The starting design is a nanobody modelled against a NUDIX hydrolase from Micrococcales. All structures and outcomes here come from prediction, and none from experiment.

Target sequence, possibly one domain of the enzyme: MPGDHRQDADGPRLIDARDDPPWLPPGSRAEIWASSAAPRPTGLVRLALRRDDAVFCAPREDGRLDLPTRAVAPDDPDGHGAARALARDILGEPGALTGPIGFVRNVVPDPDAGYPWPVPLAHFTLWAATGGPAVPGEWLPLAVDSPLRDQHWFPLLAS

Starting nanobody: QVQLQESGGGLVQAGGSLRLSCAVSGSISSIDAVGWYRQAPGKQREFVASIILAGWTNYRDSVKGRFTISRDNAKNTVYLQMNSLKPEDTAVYYCNAQDARGAGGRGSDQYWGQGTQVTVSS

Computed backbone of the complex, before any changes:
Amino acid sequence: MPGDHRQDADGPRLIDARDDPPWLPPGSRAEIWASSAAPRPTGLVRLALRRDDAVFCAPREDGRLDLPTRAVAPDDPDGHGAARALARDILGEPGALTGPIGFVRNVVPDPDAGYPWPVPLAHFTLWAATGGPAVPGEWLPLAVDSPLRDQHWFPLLAS
Amino acid sequence: QVQLQESGGGLVQAGGSLRLSCAVSGSISSIDAVGWYRQAPGKQREFVASIILAGWTNYRDSVKGRFTISRDNAKNTVYLQMNSLKPEDTAVYYCNAQDARGAGGRGSDQYWGQGTQVTVSS
């Protein structure tokens, strides 16, 4: 059958890039990539639990709704361990995790004082999952006028 | 709901050492970068050092080699070991935490401690 060994053969696909984004040091680029592979180093993972045109969001400590997240520990450079732990926390089982679907990449050749992430590359990876959430939260729409539309990762979920 | 508690400041003679601590508590699962800034009277607040959960560190050039930032992830505490202190290191030192959810995007939140005074006498 065609494609069974070639699901990742095409490699990552660039979705968007922004030169000189105001939140990064001068001369930097923010990139958004669709990919089924988790890059290194990864600093944070996000969980995309999708249902139709919506994604599950949990309240942050101040009540704002966001995708569930987990920072990545030292012995987990691609974030797979963090993604499994996050799936366990949100869904009750790590087996519901279906894999990476993309990442945001900071390309920072000349960091300024106070830029805390790895150089020249840092990654923040989005992982898909299935199932029902085991924690409180809400399903937010992914339409063009979504309340999530200004999130840097949003193009990965909005077709 | 993220709380930062600094400790370890004080008065020390030039050439001496101090260790600052910043205990991070609350809803911290997405807090990634923790670091130190300092502000001397009449000057702008300036970056000193940072460390992310995964262990990557950054330092202001003027403190590199003298200061060492480290992190105890089990205690959610970040330390700044300050050696070979100079009078120009005198400042209020502030702990700063940044969540990785903004990852250089608009949604990044920053949190600040109340500061601890470091005074280096000549």

Numbering is sequential along each chain and follows no antibody scheme. The nanobody's CDR2 lies against the target's Y115–V119 loop, with I52 and W56 packing there and N58 hydrogen bonding to the backbone. CDR1 reaches target T69, A71 and W117. CDR3 supplies salt bridges: D99 and D109 pair with target R60, and R101 with target E61. Each trial alters the baseline, meaning the best design so far.

## Trial 1: CDR1 and CDR3

D32->I + R101->V + A103->P replaces three hydrogen-bonding residues, whose partners are target W117, R46 and N106 respectively. R101 also meets target R60, E61 and T69. The predicted loss is large, and the changes are dropped. No reliable pose emerges, so contacts cannot assign blame, though lost polar groups and a proline-stiffened backbone are both plausible causes.

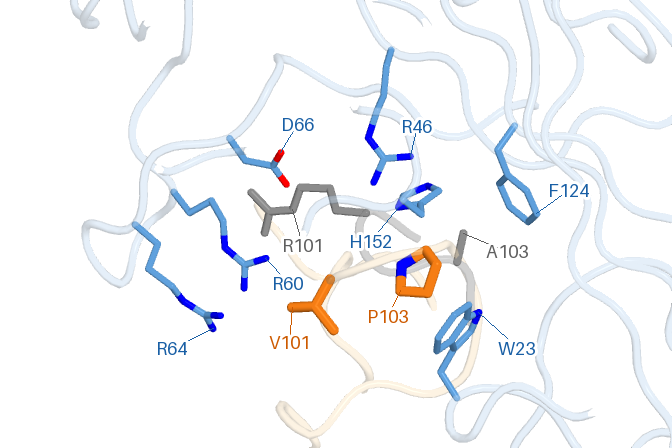
R101->V + A103->P near target R46, R60 and H152, with old side chains gray, new ones orange and target residues blue. Only one of the repeated predictions is pictured each time, with dashes for its possible hydrogen bonds; some don't hold up in repeat predictions, and the text doesn't count them.

## Trial 2: Serine at 31

I31->S shrinks a residue that only grazes target A71. It brings a predicted gain and becomes the baseline. Serine lightly touches target L44, A71 and W117, and the pose shifts: binder F47, A54 and W56 gain packing against target D112, A71 and P41 respectively, while binder S30 and D32 lose hydrogen bonds. The benefit probably comes from this reseating.

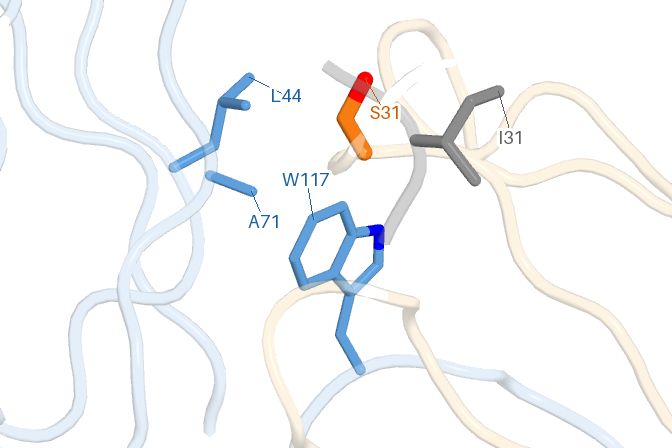
I31->S beside target L44, A71 and W117.

## Trial 3: Glycine at 103

A103->G removes the methyl group from a CDR3 residue now resting on target W23 and H152. The variant scores level with the baseline and is not kept. Glycine's backbone bonds to target Y115, and binder R106 gains a backbone bond to target W23, perhaps offsetting the lost packing.

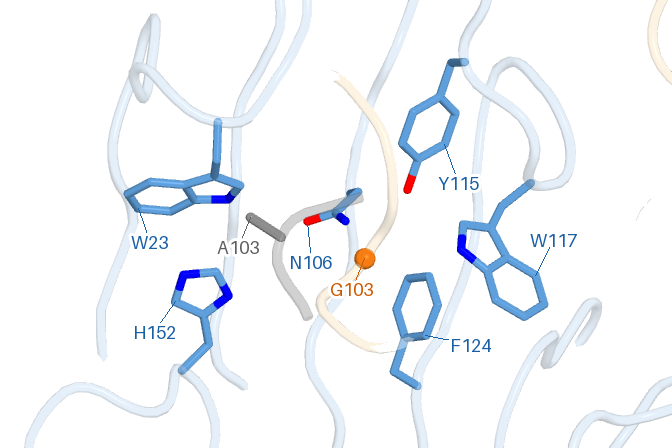
A103->G among target W23, Y115 and H152.

## Trial 4: Leucine at 103

A103->L enlarges the same alanine beside target W23 and H152. Predicted binding is essentially unchanged, so alanine stays. Leucine makes a backbone hydrogen bond to target N106, but its extra carbons appear to find no useful packing.

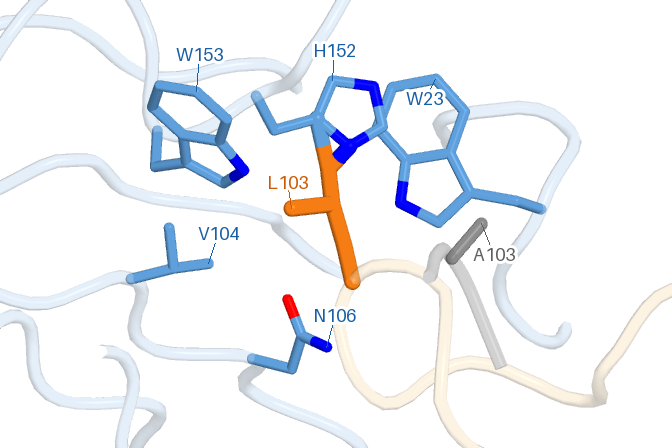
A103->L near target W23, N106 and H152.

## Trial 5: Positions 30, 103 and 109

In S30->G + A103->V + D109->N, the serine skims target A71, the alanine meets target W23 and H152, and the aspartate no longer has a steady partner. The set is computed to be neutral and is left behind. Valine retains target H152, while the other two make only glancing contact. Small trades elsewhere may cancel: binder G104 bonds to target N106, and binder W56 leaves target W117.

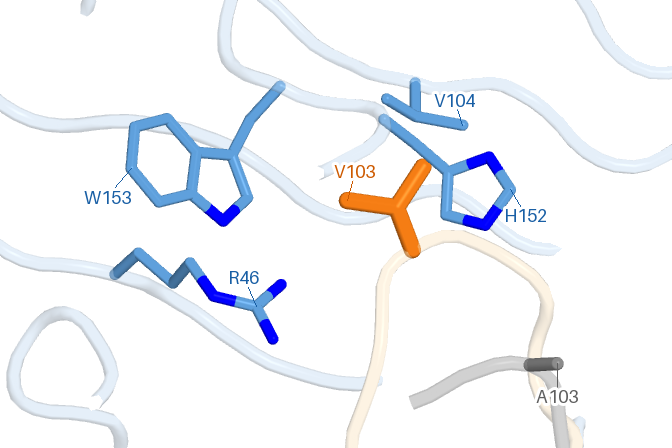
A103->V near target R46 and H152, with the old binder overlaid on the new pose.

## Trial 6: Positions 52 and 102

I52->V + G102->D trims a CDR2 side chain lying on target P116 and W117, and puts an acid where glycine brushes target R46 and H152. The pair is predicted to improve binding and is carried forward. Valine keeps both contacts, while D102 forms salt bridges with target R60 and R64. This charge pairing is the likelier source, although neither change is tested alone.

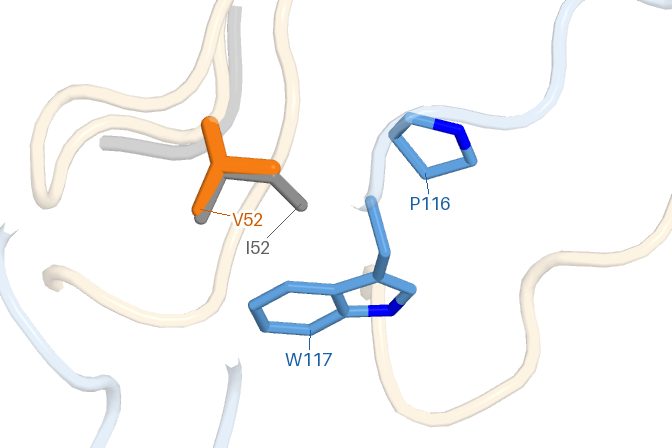
I52->V against target P116 and W117.

## Trial 7: Positions 54 and 106

A54->W + R106->M alters residues packed against target A71 and P22 respectively. It scores far below the baseline and is discarded. Tryptophan gives up A71 and scarcely reaches target A73, which binder W56 loses; methionine settles on target W23. The bulky indole may unseat CDR2, but the two effects are not separated.

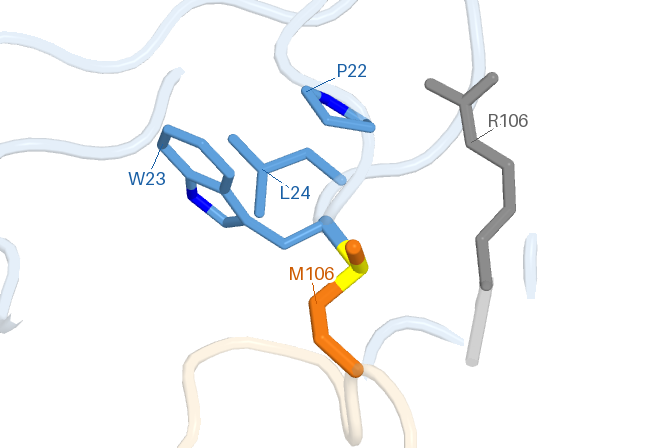
R106->M near target P22, W23 and L24, with the old binder overlaid on the new pose.

## Trial 8: Positions 28, 98 and 103

I28->L + Q98->F + A103->G changes an isoleucine with no stable contact, a glutamine just touching target G114, and an alanine now against target P116. The result is a predicted gain, and all three enter the baseline. F98 packs against P116, L28 remains unengaged, and G103 makes only light contacts. Aromatic rings pair well with proline, which makes F98 a plausible, unproven contributor.

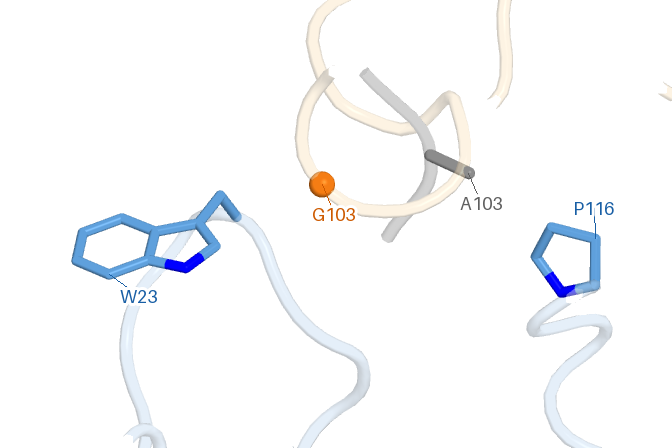
A103->G near target W23 and P116.

## Trial 9: Positions 30, 58 and 98

S30->N + N58->H + F98->G involves a faint contact with target A71, hydrogen bonds to the backbone of target Y115, P116 and W117, and the ring on P116, in that order. The combination is predicted to impair binding and is dropped. N30 stays marginal, histidine bonds to P116 and W117 but not Y115, and glycine has no lasting contact. A weaker hold on this loop is the likely cost.

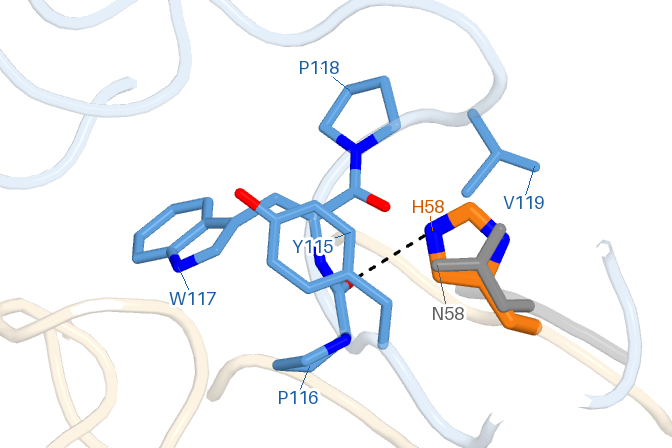
N58->H along target Y115–V119.

## Trial 10: Positions 30, 52 and 108

S30->G + V52->I + S108->A restores isoleucine against target P116 and W117, and replaces one serine grazing target A71 and another without a partner. It scores about even with the baseline, which stands. Contacts are unchanged, suggesting that position 52 accepts either branched side chain.

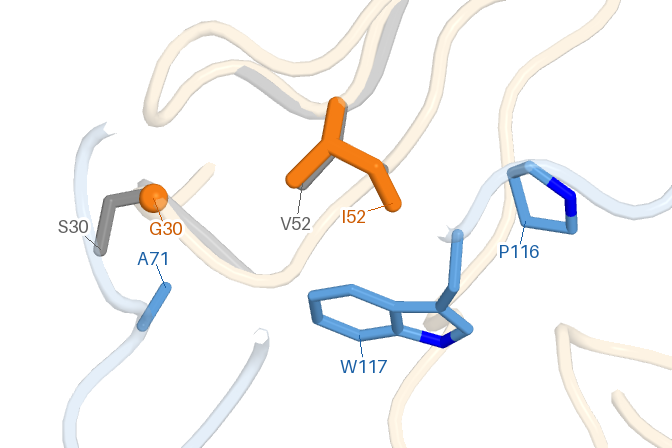
V52->I + S30->G near target A71, P116 and W117.

## Trial 11: Tyrosine at 52

V52->Y puts an aromatic ring where valine meets target P116 and W117. This single change is computed to be strongly unfavorable, and valine stays. Tyrosine reaches target G43 and A71, bonding to the G43 backbone, but leaves P116. Binder W56 and A100 lose interactions with target W117, and binder N58 loses its P116 bond. The ring seems to pry its neighbors from the loop, a cost its new contacts cannot repay.

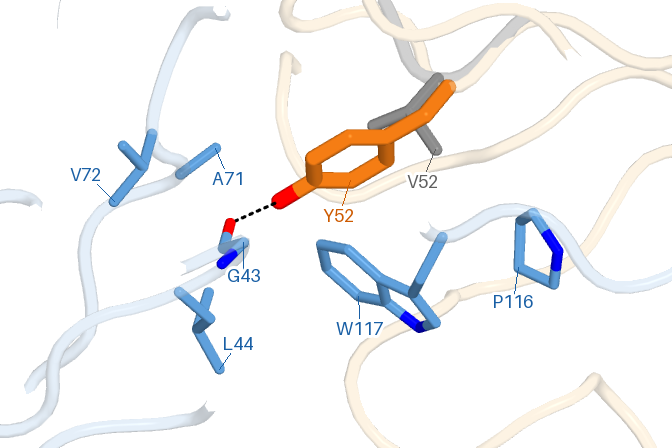
V52->Y among target G43, A71, P116 and W117.

## Trial 12: Positions 27, 58 and 100

S27->G + N58->L + A100->L replaces a serine brushing target E61, the asparagine bonded to target Y115–W117, and an alanine whose backbone bonds to target W117. A large predicted loss follows, and nothing is kept. L58 has no side-chain hydrogen bonds to offer, L100 packs against P116 and W117 without the backbone bond, and G27 is unengaged. Hydrophobic bulk apparently cannot replace these polar links.

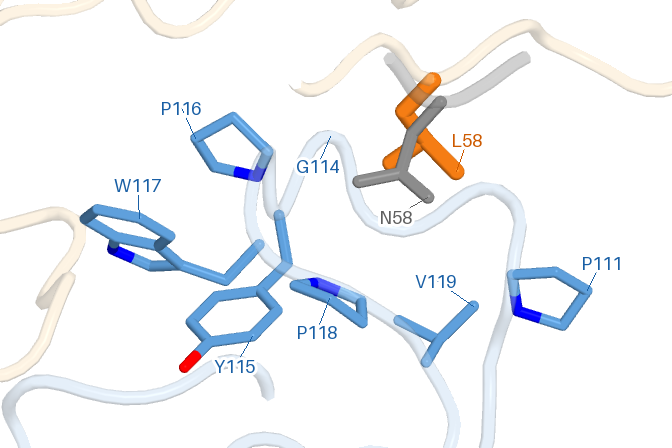
N58->L near target P111 and Y115–V119.

## Trial 13: Isoleucine at 106

R106->I removes the charge from a CDR3 residue lying along target W23, L24 and P25. The change is computed to be neutral, so arginine remains. Isoleucine covers the same three residues, suggesting that this nonpolar patch uses arginine's hydrocarbon stem more than its charge.

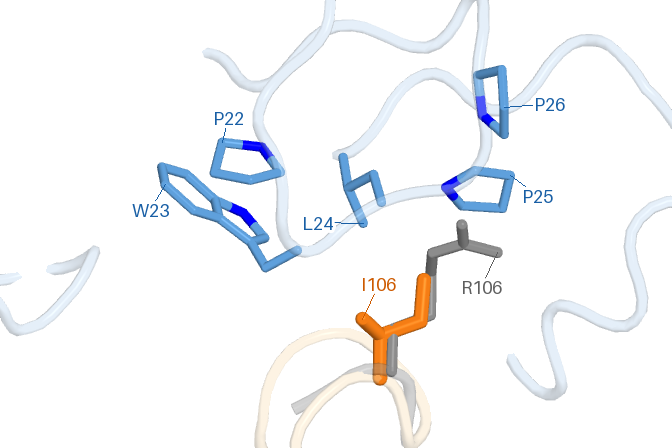
R106->I beside target W23, L24 and P25.

## Trial 14: Phenylalanine at 106

R106->F places a ring where arginine meets target W23–P25. Predicted binding hardly moves, and the baseline holds. Phenylalanine keeps those contacts and adds target G114, while binder S50 gains target P116. The contacts do not explain why the extra packing brings no benefit.

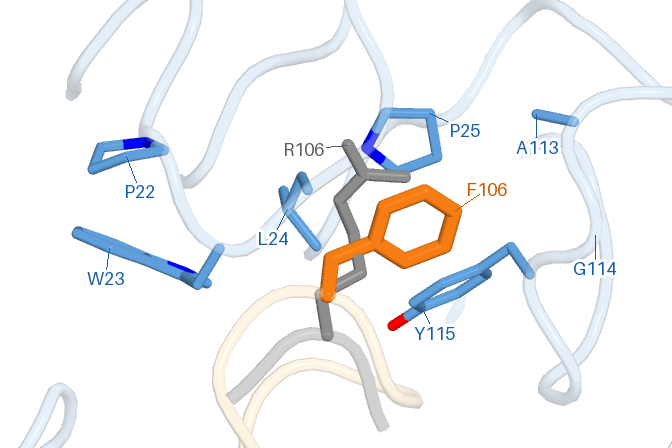
R106->F near target W23, L24, P25 and G114.

## Trial 15: Positions 98, 99 and 106

F98->Y + D99->Y + R106->N alters the ring on target P116, a salt bridge to target R60, and the packing along target W23–P25. The variant scores below the baseline and is set aside. Y98 keeps P116 and bonds to the backbone of target G114, but Y99 loses the salt bridge and the new asparagine only skims its patch. Binder R101 also loses target L44 and T69. Disruption around target R60 may be responsible, though no change is isolated.

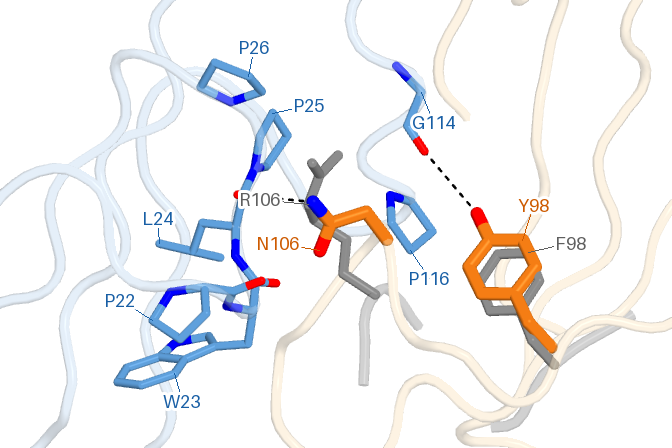
R106->N + F98->Y near target W23, P25, G114 and P116.

## Trial 16: Positions 33 and 58

A33->F + N58->M enlarges an alanine resting on target P116 and replaces the amide bonded to target Y115–W117. The pair is predicted to impair binding severely and is not adopted. Phenylalanine contacts target G114 and P116, methionine merely grazes Y115, and binder F47 slips from target D112 and G114 to A113. Lost hydrogen bonds, crowding at position 33, or both could account for it.

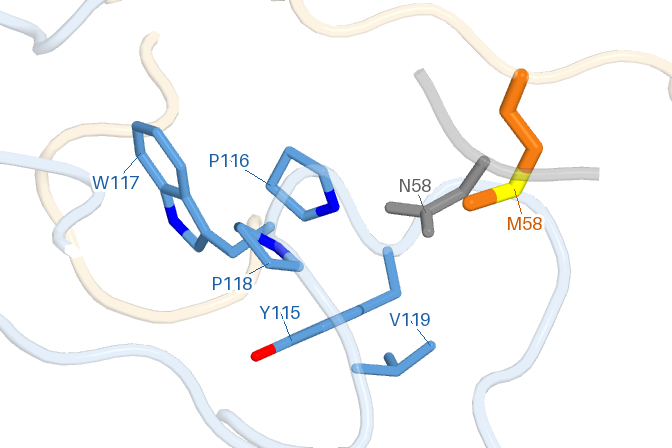
N58->M along target Y115–V119.

## What the predictions favor

The best design comes from trial 8 and scores far above the start, with a confidently predicted interface. It carries I28->L + I31->S + I52->V + Q98->F + G102->D + A103->G.

Final nanobody: QVQLQESGGGLVQAGGSLRLSCAVSGSLSSSDAVGWYRQAPGKQREFVASIVLAGWTNYRDSVKGRFTISRDNAKNTVYLQMNSLKPEDTAVYYCNAFDARDGGGRGSDQYWGQGTQVTVSS

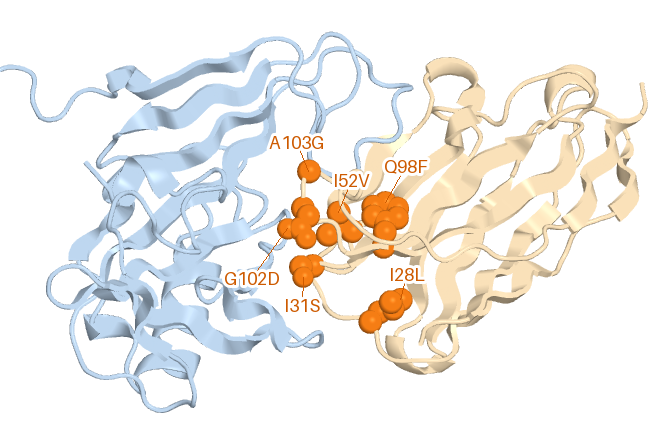
The final complex, with the target pale blue, the binder pale orange and side chains that differ from the start as orange spheres.

The predictions favor a close fit around target P116 and W117. The binder supplies small residues at 33 and 100, valine or isoleucine at 52, aromatic rings at 56 and 98, and an asparagine at 58 that hydrogen bonds to the loop's backbone. Framework F47 extends this surface to target D112 and G114. At binder position 31, serine is preferred to isoleucine, apparently for the pose it allows.

Target R60 and R64 favor acidic partners, provided by binder D99 and D102, while binder R101 holds target L44 and T69. Binder positions 103 and 106 are permissive: the first tolerates glycine through leucine, the second arginine, isoleucine or phenylalanine.

The clearest thing to avoid is tyrosine at binder position 52. Combined changes also argue, less directly, against bulk at 33, 54 or 100, against replacing N58, and against removing the ring at 98 or the acid at 99.